# A nanobody against a nucleotidyltransferase domain-containing protein

One methionine stands out on this target, a flexible, oily side chain on a strand, with other nonpolar residues and several charged ones around it. The target is a nucleotidyltransferase domain-containing protein, and the binder is a nanobody. All structures and outcomes here come from computational prediction, so real binding may differ.

Target sequence: MDKHLSKTDCFSGYPKEISDIVSKLKEFYKPEMVILFGSWARGDYSEGSDVDFLIVKRTKRRPLWRRVDVRRIVGTDIPMDVVVYTPREFEELQKSGSAFLKDVLKEGKILYEKG

Starting nanobody: QVQLVESGGGPVEAGGSLRLSCAASGRTQQIRTMAWFRQAPGKEREFLSVLRWFSGSTSIADSVKGRFTMSRDPAKITVYLQMNGLKPEDTAVYYCAAALTFLFSGLRDADGYDDWGQGTQVTVSS

The two are predicted to dock like this:
């Protein structure tokens, strides 16, 4: 058993299932960034709430297939909702003032950022 | 808005070293990226280095790779530029910049940065 969490763990205090998802993404998907958002990030989730992830990934895959790719990699039974943007899409949404992205960035927690 | 204050510039002999500092204040929680640029007389502003705030990872321009190093102190919300082996052609005003949005492309483009310091003069004598 792990006796304590690493001080560099940027999502310390979340269930192990979330850290496992992020670890699989880091290893097998290799995204630019992973953000936890929604009720889990705010701390007001209820039992059975979806875990919401926003992922930034350099890819030429159409949006539908990006979600499929993520779910295949993670392979979890935990209910989760995934939004995947390319870096260019994400930057454009930041600049255009997307209400969705503003909410994600206001209340979200960055769980991983590629070095 | 983030206020940025550079320091540590000045005259230095060729082959010497300087360490520039850039202290951030204001809405520093919004900082996503910090960068160093320089502008020599009569030239365009030149990208030198960038640091991604959350990971701490850095990238350095090829022209100064091996001589310049960027680092940070997260407790003081400060970034540094260590400059070694200085040459007369390094003479310039050095600027610190912060982006309050995430940059994935255009990290080396001055237009991506929201807040800038006043600059600090570095003068390298031969």
């Amino acid at each position: 058993m792990d006796k304590h969490l690493s001080k560099t763990d940027c999502f310390s205090g979340y269930p192990k299932e979330i850290s496992d998802i992020v670890s699989k993404l880091k290893e097998f998907y290799k995204p630019e960034m992973v953000i936890l958002f929604g009720s889990w990030a705010r701390g007001d989730y209820s039992e059975g709430s979806d875990v919401d992830f926003l992922i930034v990934k350099r890819t030429k895959r159409r949006p539908l297939w990006r979600r499929v790719d993520v779910r295949r990699i993670v392979g979890t039974d935990i209910p989760m909702d995934v939004v995947v943007y390319t870096p260019r899409e994400f930057e454009e949404l930041q600049k255009s003032g997307s209400a969705f992205l503003k909410d994600v960035l206001k209340e979200g927690k960055i769980l991983y950022e590629k070095g | 808005q983030v206020q940025l204050v550079e320091s540590g510039g000045g005259p230095v002999e060729a082959g010497g070293s300087l360490r520039l500092s850039c202290a951030a204040s204001g809405r520093t929680q919004q900082i996503r990226t910090m960068a160093w640029f320089r502008q020599a007389p009569g030239k365009e502003r030149e990208f030198l280095s960038v640091l991604r705030w959350f990971s701490g990872s850095t990238s350095i321009a090829d022209s100064v790779k091996g001589r310049f190093t960027m680092s940070r102190d997260p407790a003081k919300i400060t970034v540094y530029l260590q400059m070694n082996g200085l040459k007369p052609e390094d003479t310039a005003v050095y600027y610190c910049a912060a982006a309050l949005t995430f940059l994935f492309s255009g990290l080396r483009d001055a237009d991506g940065y929201d807040d800038w310091g006043q600059g600090t003069q570095v003068t390298v004598s031969s």

Residues are numbered sequentially along each chain, not by an antibody scheme. At the start, the nanobody's CDR2 loop lies against target Ile110, Glu113 and Gly115. Its CDR3 loop covers the methionine, Met33, and a helix bearing Phe90, Glu91 and Gln94. Every mutation is in the nanobody, and each variant is built on and compared with the current lead, the best design so far.

## Arg52Lys

Q: What does lysine do in place of this CDR2 arginine?

A: Arg52Lys is superior by the score and becomes the current lead. Both residues pack against target Glu113, but lysine adds a hydrogen bond to the backbone of target Lys114. Nearby, binder Phe54 gains contact with target Leu111, Tyr112 and Glu113. The slimmer side chain may let CDR2 settle closer.

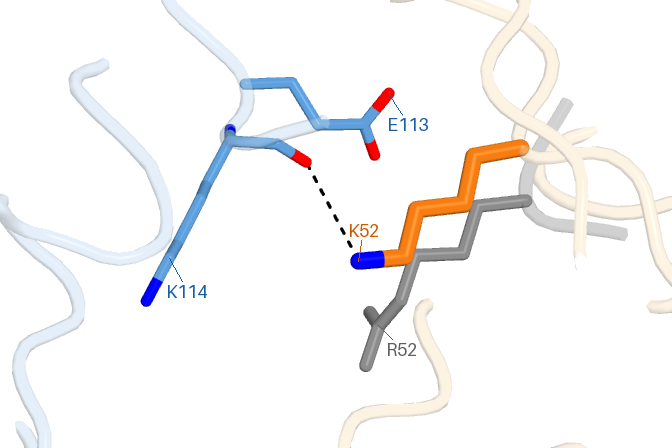
Arg52Lys beside target Glu113 and Lys114, with the old side chain gray, the new one orange and target residues blue. Throughout, dashed lines are the polar contacts of just the one model drawn; the discussion ignores those that don't recur across predictions.

## Ser105Pro

Q: How does proline fare at this CDR3 position?

A: By the score, Ser105Pro is inferior and is dropped. Serine hydrogen-bonds to target Glu91 through both backbone and side chain, whereas proline, with no hydrogen to donate, only rests against it. Binder Phe104 also loses its contacts with target Met33 and Arg58, and Lys52 its new bond, suggesting that the rigid ring disturbs the wider fit.

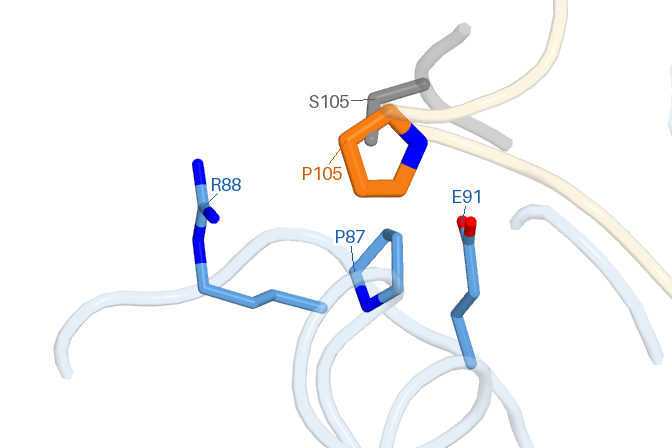
Ser105Pro with target Pro87, Arg88 and Glu91.

## Arg32Lys

Q: What follows from exchanging arginine for lysine in CDR1?

A: Arg32Lys comes out level with the current lead and is not kept. The arginine only grazes target Leu105, and lysine makes no lasting contact. Binder Phe54 loses touch with target Leu111 at no evident cost.

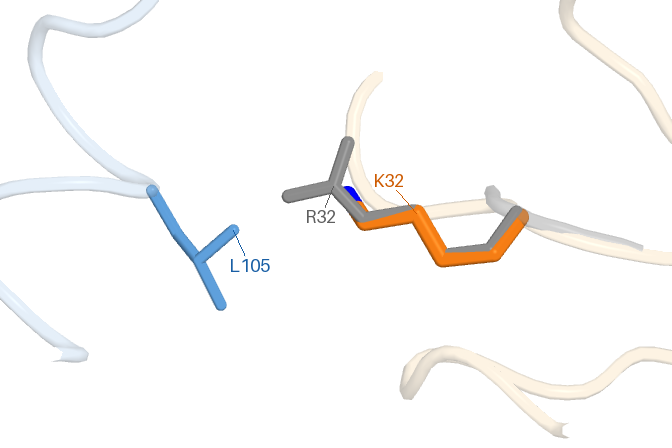
Arg32Lys near target Leu105.

## Phe54Leu + Ser105His

Q: What happens with one mutation in CDR2 and another in CDR3?

A: Phe54Leu + Ser105His scores as inferior, so the current lead stays. Phe54 spans target Ile110 through Glu113, while the smaller leucine touches only Ile110. Binder residues 54 and 55 both lose their backbone bonds to target Glu113, and Thr101 leaves target Gln94. Histidine keeps serine's bonds to target Glu91 and adds packing on Pro87 and Arg88. The CDR2 losses seem the likelier cause, though neither mutation is tested alone.

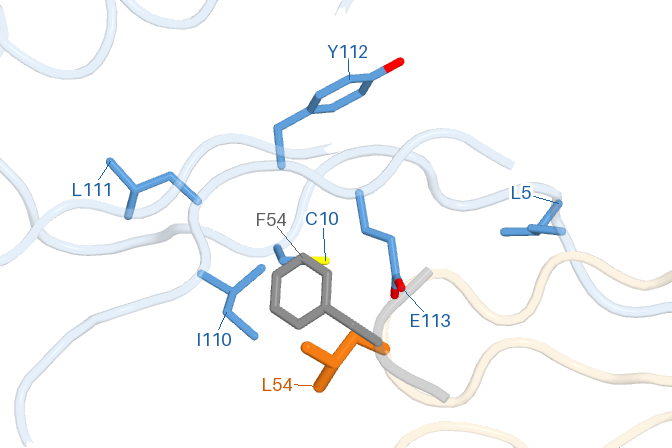
Phe54Leu with target Ile110, Leu111, Tyr112 and Glu113.

## Phe104His

Q: How does histidine compare with this CDR3 phenylalanine?

A: Phe104His is far inferior by the score and is discarded. Phe104 nestles among target Glu32, Met33, Val56, Pro87, Phe90 and Glu91, with its backbone bonded to Arg58 and Glu91. With histidine, the nanobody cannot be placed reliably. A smaller, polar ring probably suits this largely nonpolar pocket poorly.

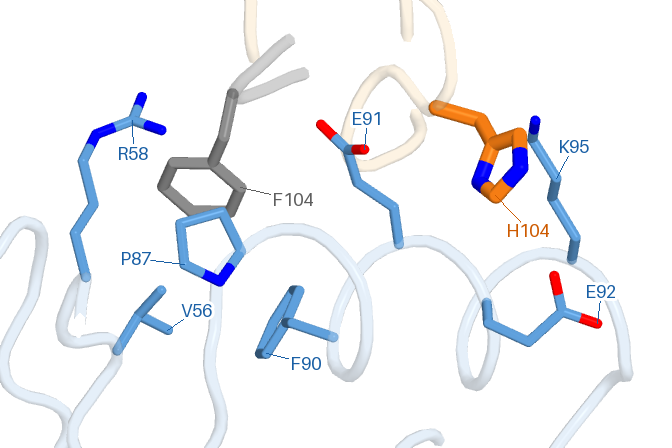
Phe104His laid onto the earlier design's pose, with target Val56, Arg58, Pro87, Phe90 and Glu91.

## Phe102Tyr + Leu103Phe + Phe104Lys

Q: What comes of changing three consecutive CDR3 residues?

A: The score puts Phe102Tyr + Leu103Phe + Phe104Lys far below the current lead, which stands. No trustworthy pose emerges. In the lead, Phe102 lies against target Met33, Phe90, Leu105 and Ile110, while Leu103 just brushes Glu91. Burying a lysine charge in Phe104's pocket is a plausible problem, as is adding a hydroxyl at 102, but their effects cannot be separated.

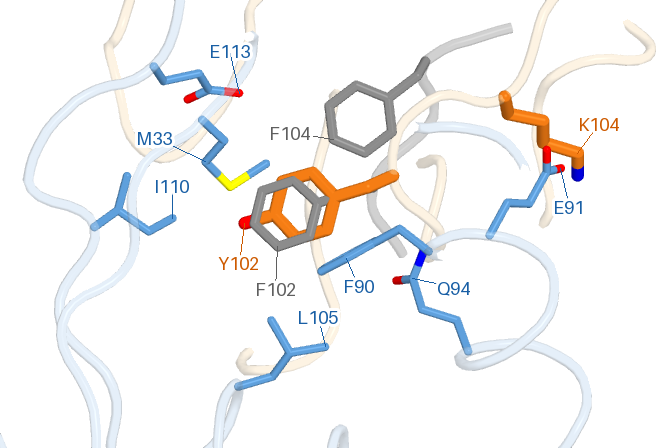
Phe102Tyr and Phe104Lys with target Met33, Phe90, Glu91, Gln94, Leu105 and Ile110.

## Lys52Phe + Ser55Asn + Phe104Leu

Q: How do two CDR2 mutations fare alongside leucine at 104?

A: Lys52Phe + Ser55Asn + Phe104Leu proves far inferior by the score and is set aside. The model finds no dependable binding position. Phenylalanine cannot supply Lys52's side-chain bond to target Lys114, asparagine adds bulk where Ser55 bonds to target Glu113, and leucine removes the ring at 104. Any of these could contribute.

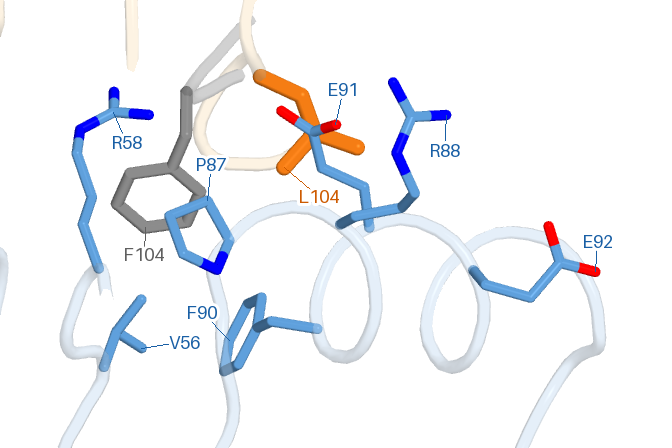
Phe104Leu laid onto the earlier design's pose, with target Val56, Arg58, Pro87, Phe90 and Glu91.

## Ser57Arg + Phe104Leu

Q: What if leucine at 104 is paired with arginine at 57?

A: Ser57Arg + Phe104Leu is also far inferior by the score, and the lead is unchanged. The pose is again uncertain. Arginine may crowd the spot where Ser57 meets target Gly115. Still, both variants containing Leu104 fare badly, which hints that the pocket needs a flat ring as well as nonpolar character.

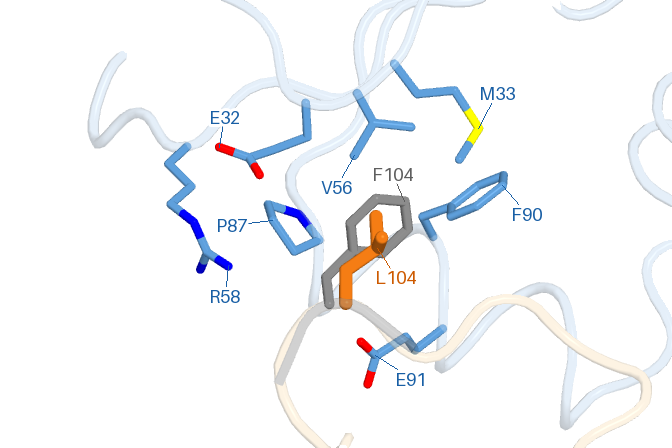
Phe104Leu with target Glu32, Met33, Val56, Arg58, Pro87, Phe90 and Glu91.

## Thr101Ile + Leu103Gly

Q: What is the effect of changing both neighbors of binder Phe102?

A: Thr101Ile + Leu103Gly is inferior on the score and goes no further. Isoleucine keeps threonine's contact with target Gln94 and reaches Lys95, while position 103 still only skims Glu91. Binder Phe54 loses target Leu111 and Tyr112. Glycine might loosen the loop, but the contacts give no clear explanation.

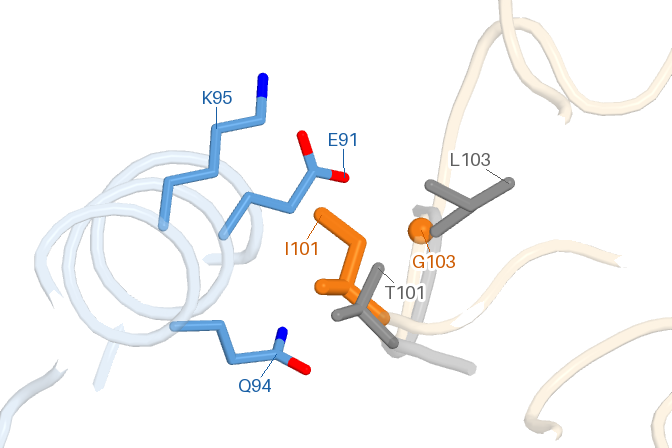
Thr101Ile and Leu103Gly with target Glu91, Gln94 and Lys95.

## Ser105Asp + Arg108Glu + Gly112Lys

Q: What does rearranging the charges in CDR3 do?

A: Ser105Asp + Arg108Glu + Gly112Lys is superior by the score, and all three mutations are carried forward. Aspartate trades serine's bonds to target Glu91 for a salt bridge with target Arg58, although it sits close to Glu91's like charge. Binder residue 108 has no steady contact before or after, and the new Lys112 only grazes Glu91. The salt bridge is an appealing explanation, but no variant isolates it.

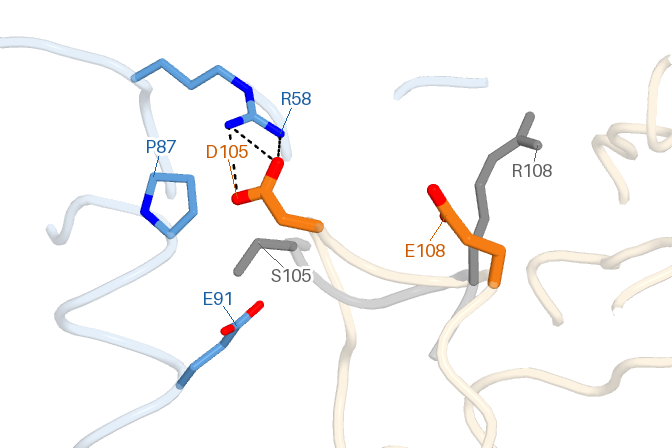
Ser105Asp and Arg108Glu with target Arg58, Pro87 and Glu91.

## Ala110Glu

Q: What does another acidic residue do in CDR3?

A: Ala110Glu leaves the score about unchanged and is not adopted. Neither side chain makes lasting contact with the target, so the added charge probably has little to act on.

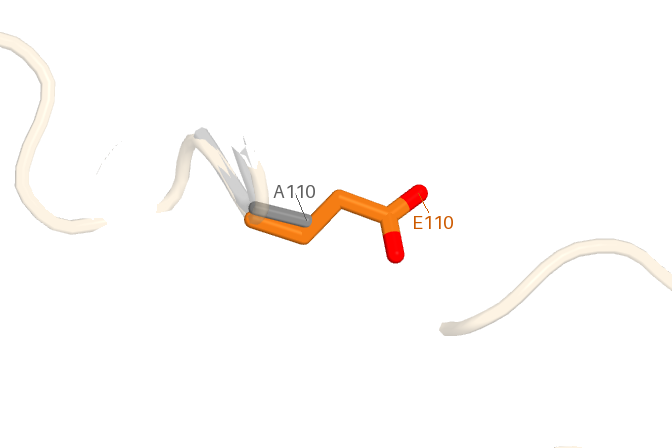
Ala110Glu, with no target residue close enough to be drawn.

## Phe54Tyr + Phe104Tyr

Q: What happens when two phenylalanines each gain a hydroxyl?

A: Judged by the score, Phe54Tyr + Phe104Tyr is inferior, and the current lead holds. Tyr54 keeps target Ile110 and the backbone bond to Glu113, but stops packing on Leu111, Tyr112 and Glu113. Tyr104 retains the pocket contacts except target Met33. Neither hydroxyl finds a hydrogen-bond partner on the target, so the added polarity may be a burden.

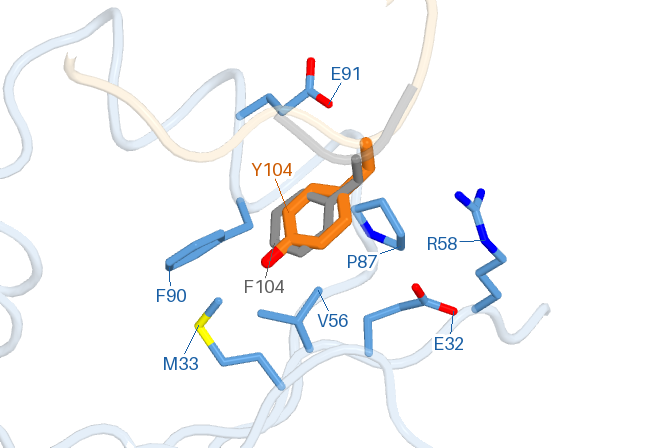
Phe104Tyr with target Glu32, Met33, Val56, Arg58, Pro87, Phe90 and Glu91.

## Ser57Ala + Ala99Leu

Q: How do two more nonpolar side chains fare, one in CDR2 and one in CDR3?

A: Ser57Ala + Ala99Leu scores as superior and becomes the current lead. Alanine lies against target Gly115 just as serine does, and residue 99 has no steady target contact in either form. Binder Thr101 and Phe102 even lose packing on target Gln94. The contacts do not explain the gain, although leucine might support the loop from within.

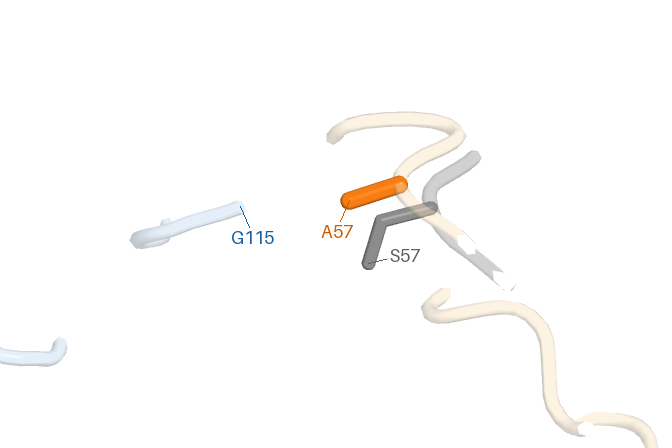
Ser57Ala beside target Gly115.

## Thr101Val

Q: What changes when a methyl replaces this threonine's hydroxyl?

A: Thr101Val is on a par with the current lead by the score and is left out. These similarly shaped residues both make only glancing contact with target Gln94, so the hydroxyl appears to matter little.

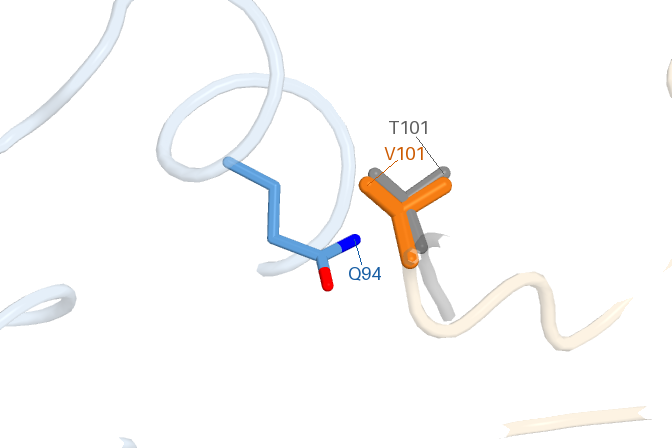
Thr101Val beside target Gln94.

## Phe104Tyr

Q: How does tyrosine at 104 fare on its own?

A: Phe104Tyr is far inferior by the score and is not kept. The ring again loses target Met33, and this time the backbone bond to target Arg58 also goes and the pose shifts. The pocket seems to have little room for a polar tip. Because the lead has changed, the milder loss in the earlier pair does not show that Tyr54 compensates.

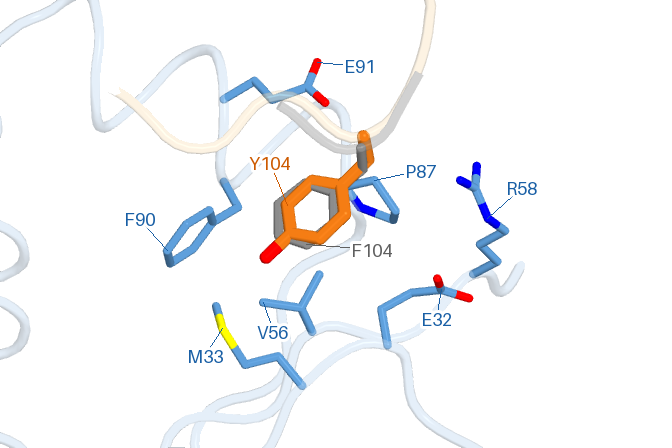
Phe104Tyr with target Glu32, Met33, Val56, Arg58, Pro87, Phe90 and Glu91.

## The resulting design

The best design carries Arg52Lys + Ser57Ala + Ala99Leu + Ser105Asp + Arg108Glu + Gly112Lys. It is far superior to the start by the score, and its interface is predicted with moderate confidence.

Final nanobody: QVQLVESGGGPVEAGGSLRLSCAASGRTQQIRTMAWFRQAPGKEREFLSVLKWFSGATSIADSVKGRFTMSRDPAKITVYLQMNGLKPEDTAVYYCAALLTFLFDGLEDADKYDDWGQGTQVTVSS

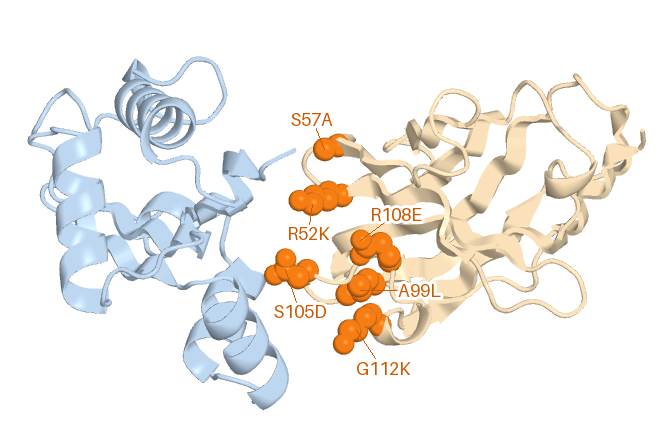
The whole final complex, with the target pale blue, the binder pale orange and the side chains that differ from the start as orange spheres.

## What this target wants from a binder

The predictions favor two nonpolar rings in CDR3. Binder Phe104 fills the pocket lined by target Met33, Val56, Pro87 and Phe90, and every variant replacing it is inferior. Binder Phe102 covers target Met33, Phe90, Leu105 and Ile110, though it is never changed alone. Beside them, the favored design has Asp105 pairing with target Arg58, a choice tested only with two other mutations.

In CDR2, the predictions favor Lys52 reaching the backbone of target Lys114, Phe54 on target Ile110, and backbone bonds from residues 54 and 55 to target Glu113. A small residue at 57 fits against target Gly115. The single mutations tried at binder positions 32, 101 and 110 make little difference.

The predictions argue most clearly against histidine or tyrosine at 104 and proline at 105. Leucine or lysine at 104 and replacements for Phe54 also look unfavorable, though that evidence comes only from combined mutations.